Interviewer: What is the target, and where is its binding site?

Designer: It is a bacterial mRNA interferase. The site combines a surface near the start of a short helix with the target's largely hydrophobic C-terminal end and nearby strands and loops.

Interviewer: The target sequence is MNRGDVYWVNLDPTTGSEINKLRPCVLVGATPINQARRTVVVVPLSTSATARPPITISVSCLGKQVTAVCDQIRTVDKSRLKNVAGSLSDKDLNALDDGLRQILCL

The starting design, a 72-residue minibinder, is GEEEEEEDVEITPELIAEMEALAAELFAARGKGPKERRAFKKLSKKVRKNRKFLQVALAFLGDYRQEMLADQ

Modelled complex:
Amino acid sequence: MNRGDVYWVNLDPTTGSEINKLRPCVLVGATPINQARRTVVVVPLSTSATARPPITISVSCLGKQVTAVCDQIRTVDKSRLKNVAGSLSDKDLNALDDGLRQILCL
Amino acid sequence: GEEEEEEDVEITPELIAEMEALAAELFAARGKGPKERRAFKKLSKKVRKNRKFLQVALAFLGDYRQEMLADQ
């Protein structure tokens, strides 16, 4: 689970008999920590949102431009990660880092 | 030639432990005013030095938000 990998992730807090919707999410935490822990930190990707940096950043994934929703950054259990959907380029990861710095005031 | 600001630092166990401790201090100080601001400043200062430090910090700060008065 490398930083910049995109997974289909179940973000729905309700499970059980309901139909779960998977959302593509990019792993933004350092790779060694992703590998060592039961949780990872992700930023969801939206195919319908318009990018308005720094809150939402346009990135290339899934064969098209999608929007990383930086203000929805969150910790998820690895069991919620389903299939690999792709990965972001270093350029897009750097842009995402810049947006996250601003949103988190780091 | 421009000066290169981003060195290729290694993410060592020592760095991970340091960042984890800073994040834990921040979460423990959450809602405590001056203590939270001080803990945040220590973390932010470290994170600003290198993009790799940000990546380590993000692994521990996924759910951190400054306390906000959202429902007044």

What is the evidence on each replacement?

Designer: All structures and binding effects here are computed predictions, not laboratory measurements. Each candidate is compared with the reference, the best design so far.

Interviewer: What does R65E do in the binder's third helix?

Designer: It is predicted to be deleterious. Arg65 rests against target Asp71 and hydrogen-bonds to its backbone, whereas the glutamate candidate cannot be placed reliably. Repulsion between the two carboxylates is a plausible cause.

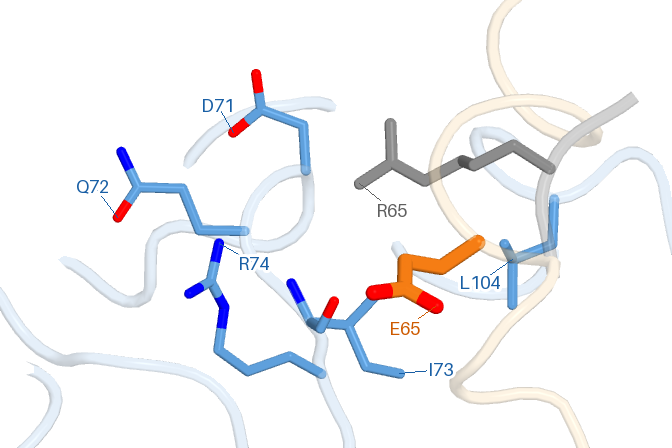
R65E laid onto the earlier pose, with the old side chain gray, the new one orange and target residues, including Asp71 and Arg74, blue. These views use one predicted model apiece and draw its polar contacts as dashes; the description keeps to bonds found in a majority of the models.

Interviewer: And A59S, in the same helix?

Designer: Predicted affinity is higher, and this becomes the reference. Serine keeps alanine's contact with target Ile33 and adds a hydrogen bond to the backbone of target Ala30, probably supplying a polar partner with little extra bulk. Binder Leu54 also gains target Leu106, although binder Val47 and Val56 lose contacts.

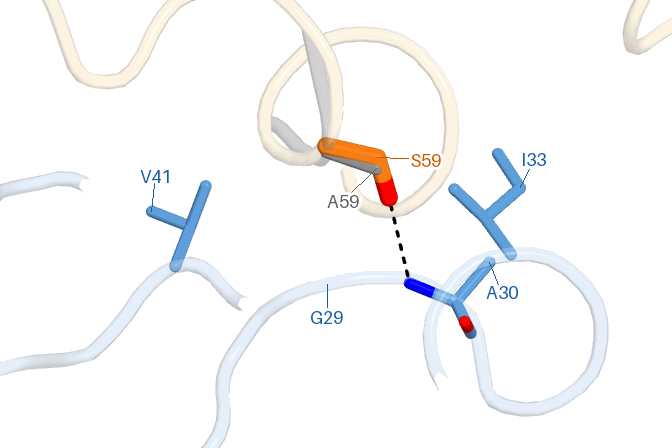
A59S with target Gly29, Ala30, Ile33 and Val41.

Interviewer: What about Q66E, further along?

Designer: Predicted binding is weaker. Gln66 has no lasting contact, and glutamate only grazes target Arg74. Binder Arg51 gains a salt bridge to target Asp97, but binder Leu54 loses target Leu106, which may matter more.

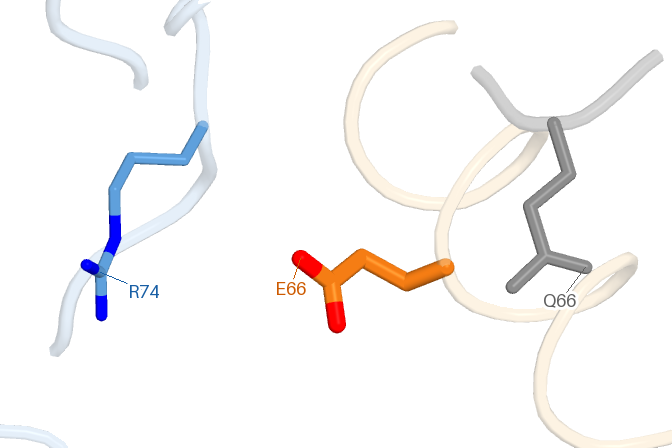
Q66E near target Arg74, with the old binder laid onto the new pose.

Interviewer: How does F60E, also in the third helix, fare?

Designer: The modelled interface deteriorates sharply. Phe60 lies against target Ile33 and Arg37, and with glutamate no dependable binding arrangement emerges. Although an acid could pair with arginine, this patch seems to need the ring's broad nonpolar surface.

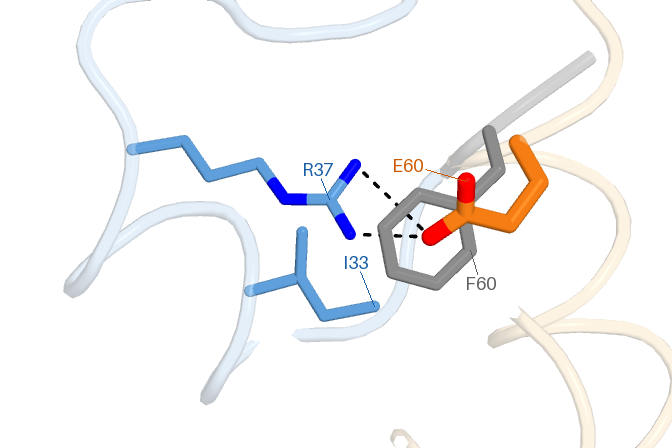
F60E with target Ile33 and Arg37.

Interviewer: What happens with I11D, L43K and D71E together?

Designer: This is expected to be a much weaker binder, and its placement is uncertain. In the reference, loop residue Ile11 touches target Pro32, Leu43 in the second helix brushes target Leu106, and the binder's own Asp71 has no stable partner. Charging two hydrophobic positions probably hurts, but the effects cannot be separated.

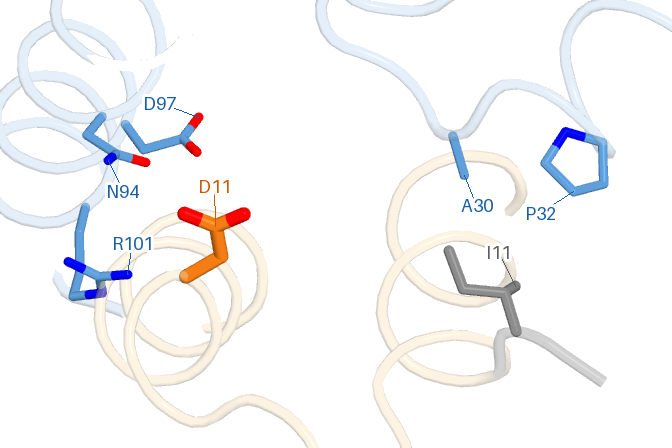
I11D laid onto the earlier pose, with target residues including Ala30 and Pro32.

Interviewer: And I11L alone?

Designer: Predicted affinity is lower. Leucine still meets target Pro32, and binder Val56 regains target Ile33, so the contacts do not explain the decline.

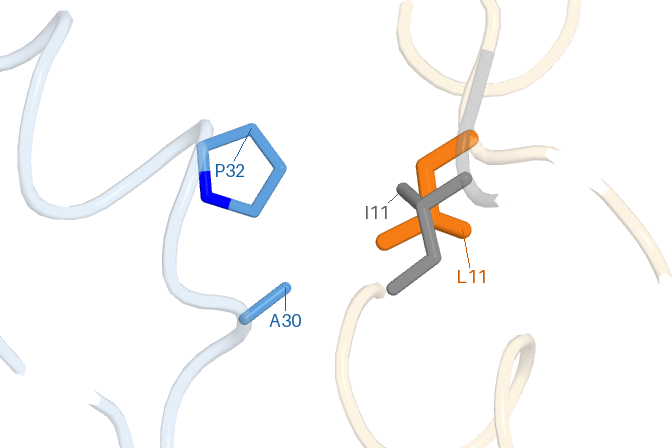
I11L with target Ala30 and Pro32.

Interviewer: What about combining I11A, R65Y and D71E?

Designer: The combination is predicted to be strongly deleterious, with no trustworthy pose. Alanine offers target Pro32 less surface than Ile11 does. Tyrosine puts a rigid ring where Arg65 now leans on target Leu104, while binder Asp71 has no contact to lose. Either of the first two replacements could be responsible.

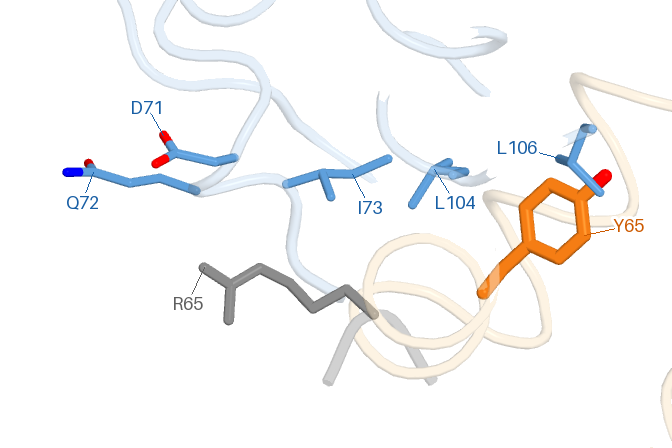
R65Y laid onto the earlier pose, with target residues including Asp71 and Leu104.

Interviewer: How do S44A, L54F and R65A fare?

Designer: The modelled interface improves, and all three are carried forward. In the third helix, Phe54 keeps leucine's contacts with target Asp97, Arg101 and Leu106 and also reaches Leu100. Ala44, in the second helix, skims target Cys105 and Leu106 as serine does, and Ala65 retains target Leu104. Binder Val47 and Val56 recover their contacts. The larger ring plausibly fills the site better, though no candidate isolates it.

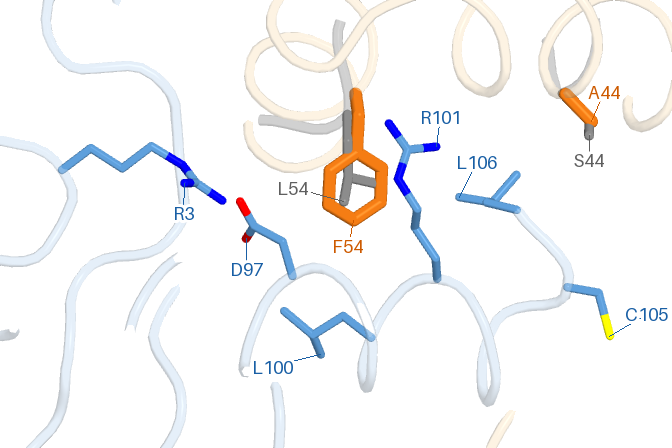
L54F and S44A with target residues including Asp97, Leu100, Arg101 and Leu106.

Interviewer: What does Q72R do at the binder's C-terminus?

Designer: It is predicted to be neutral, so the reference stands. Neither side chain engages the target consistently.

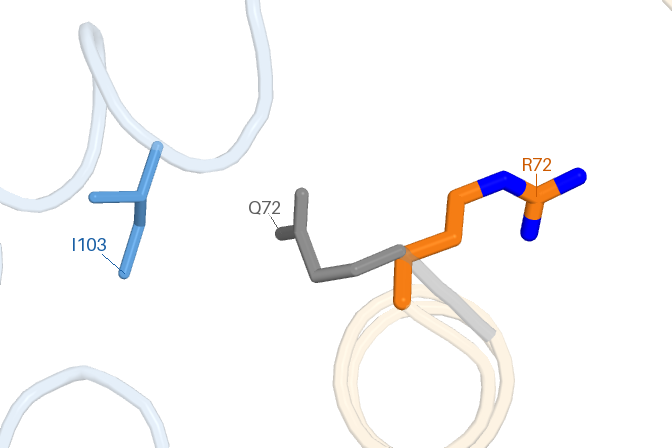
Q72R with target Ile103.

Interviewer: And F54A, Q55M and D63E, all in the third helix?

Designer: Predicted binding is far weaker. Ala54 keeps only target Arg101, and binder Val47 and Arg48 lose their hold on the target's C-terminal end. Met55 preserves glutamine's backbone hydrogen bond with target Ala30 and its contact with target Arg3. Glu63 keeps a backbone bond to target Thr75 but loses aspartate's side-chain bond. Removing the ring is a likely contributor, though the others may share the cost.

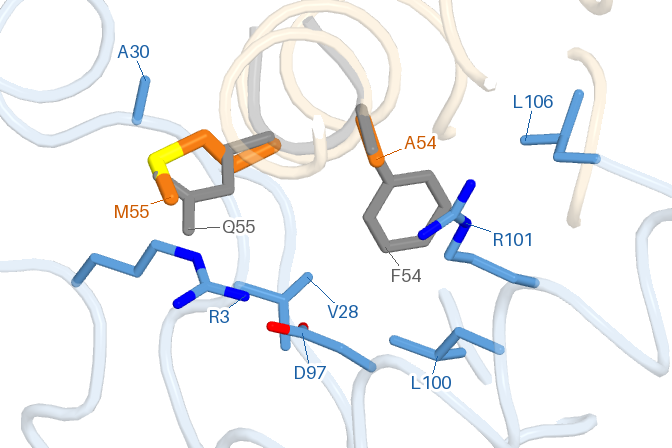
Q55M and F54A with target residues including Arg3, Ala30, Leu100 and Arg101.

Interviewer: What comes of A44L?

Designer: Predicted affinity is much lower. Leucine presses on target Leu106, which alanine only brushes, but binder Val47 loses its backbone hydrogen bond to target Arg101. The extra bulk may push the second helix out of position.

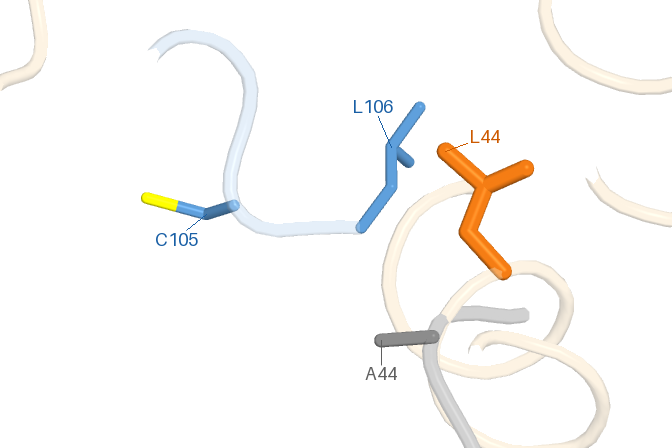
A44L with target Cys105 and Leu106.

Interviewer: And F40H, one turn earlier?

Designer: It is predicted to be beneficial and becomes the reference. Histidine retains phenylalanine's packing against target Cys105 and Leu106 while adding hydrogen bonds to the backbone of target Leu104 and Cys105. A ring with polar nitrogens seems to suit a chain end offering both nonpolar side chains and available backbone groups. Binder Leu43 and Ala44 also settle against target Leu106, although binder Leu69 loses target Leu104.

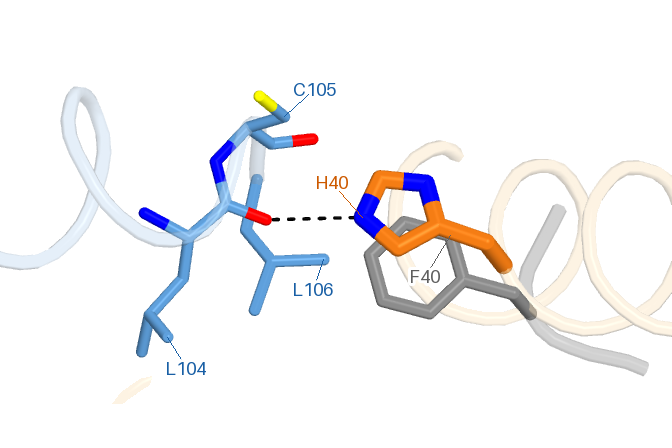
F40H with target Leu104, Cys105 and Leu106.

Interviewer: What about N50S, in the loop between the second and third helices?

Designer: Predicted binding is essentially unchanged, and the replacement is not kept. Both residues make only glancing contact with target Arg101.

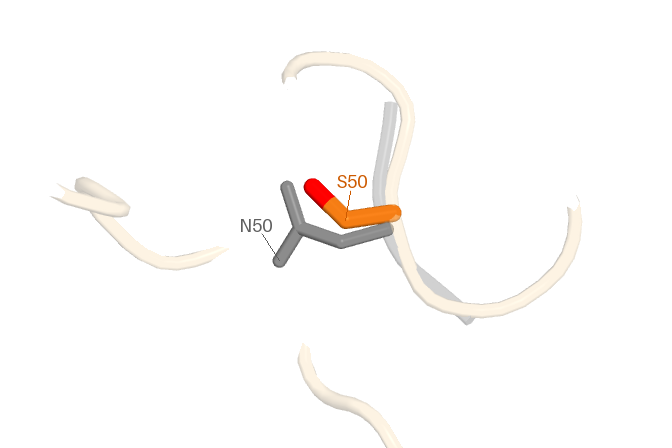
The N50S replacement in the binder.

Interviewer: And N50S together with K35A and E67A?

Designer: This is predicted to be neutral too, leaving the reference in place. Helical positions 35 and 67 have no steady target partner before or after, and Ser50 remains marginal. Binder Leu58 gains target Leu100 without evident benefit.

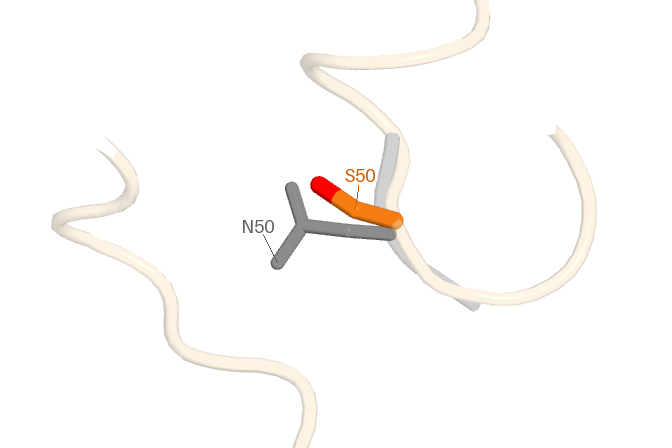
N50S in the combined candidate.

Interviewer: How do E6D, V47A and Q66E fare?

Designer: The modelled interface deteriorates greatly. Ala47, in the second helix, keeps the backbone bond to target Arg101 but loses valine's contact with target Leu106. Binder His40 also loses Leu106 and binder Phe54 loses target Leu100, though binder Gln55 gains packing against target Ala30. Loop position 6 stays unengaged, and position 66 stops grazing target Arg74. Looser packing around Leu106 may be responsible, but Q66E alone is also unfavorable in an earlier reference.

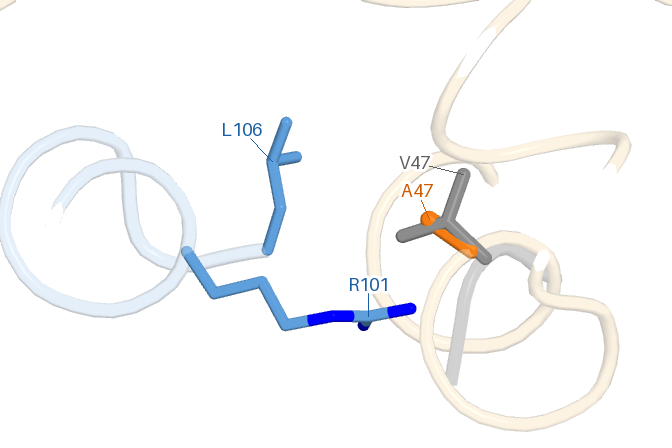
V47A with target Arg101 and Leu106.

Interviewer: What does K41R do in the second helix?

Designer: The candidate is expected to be a weaker binder. The charge is conserved and neither residue holds onto the target, so the contacts offer no explanation.

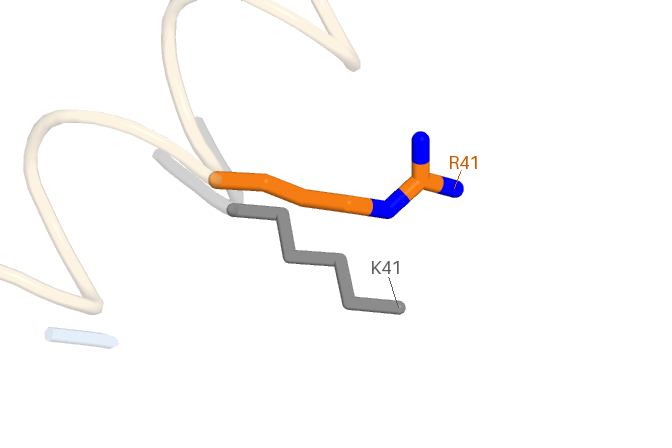
The K41R replacement in the binder.

Interviewer: And I11L, H40I and S59L together?

Designer: Predicted affinity is far lower, and the binder has no reliable placement. Isoleucine and leucine side chains cannot make the hydrogen bonds that His40 and Ser59 form with the target backbone, and Leu59 may crowd target Ala30 and Ile33. I11L, beside target Pro32, is already unfavorable alone, so the loss cannot be assigned to one replacement.

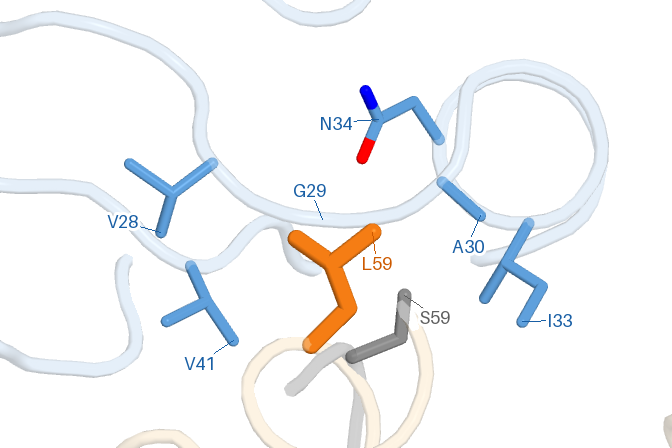
S59L laid onto the earlier pose, with target residues including Ala30, Ile33 and Val41.

Interviewer: Which design is best overall?

Designer: The one carrying F40H, S44A, L54F, A59S and R65A. Its predicted binding is far stronger than the starting design's, and its interface is modelled with confidence. Its sequence is GEEEEEEDVEITPELIAEMEALAAELFAARGKGPKERRAHKKLAKKVRKNRKFFQVALSFLGDYAQEMLADQ

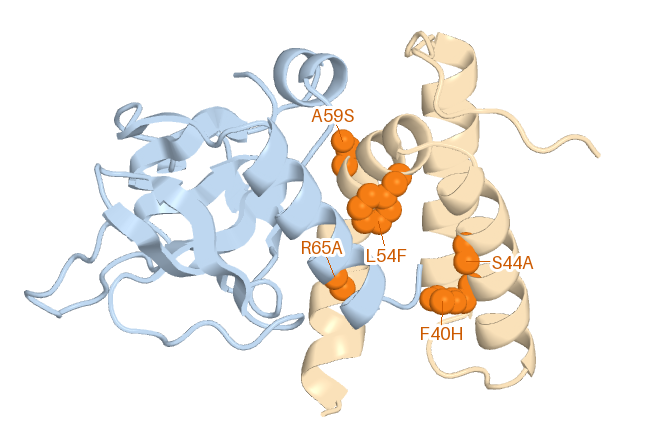
The whole final complex, with the target pale blue, the binder pale orange and side chains that differ from the start as orange spheres.

Interviewer: What does this target want from a binder?

Designer: The predictions favor hydrophobic cover on two patches. Binder Leu43, Ala44, Val47, Arg48 and Phe54 gather around target Leu106, with the aromatic ring also reaching target Leu100. Binder Ile11, Ile16, Val56 and Phe60 cover target Pro32 and Ile33. Each patch also offers backbone for hydrogen bonding, met by a polar ring at binder His40, a small hydroxyl at Ser59 and the main chain of Gln55.

They disfavor bulk at binder position 44, glutamate at 60, 65 or 66, and even the conservative I11L and K41R. Shrinking Val47 or Phe54 also looks costly, though that evidence comes from combined replacements. Binder positions 35, 50, 67 and 72 appear to tolerate the changes tried.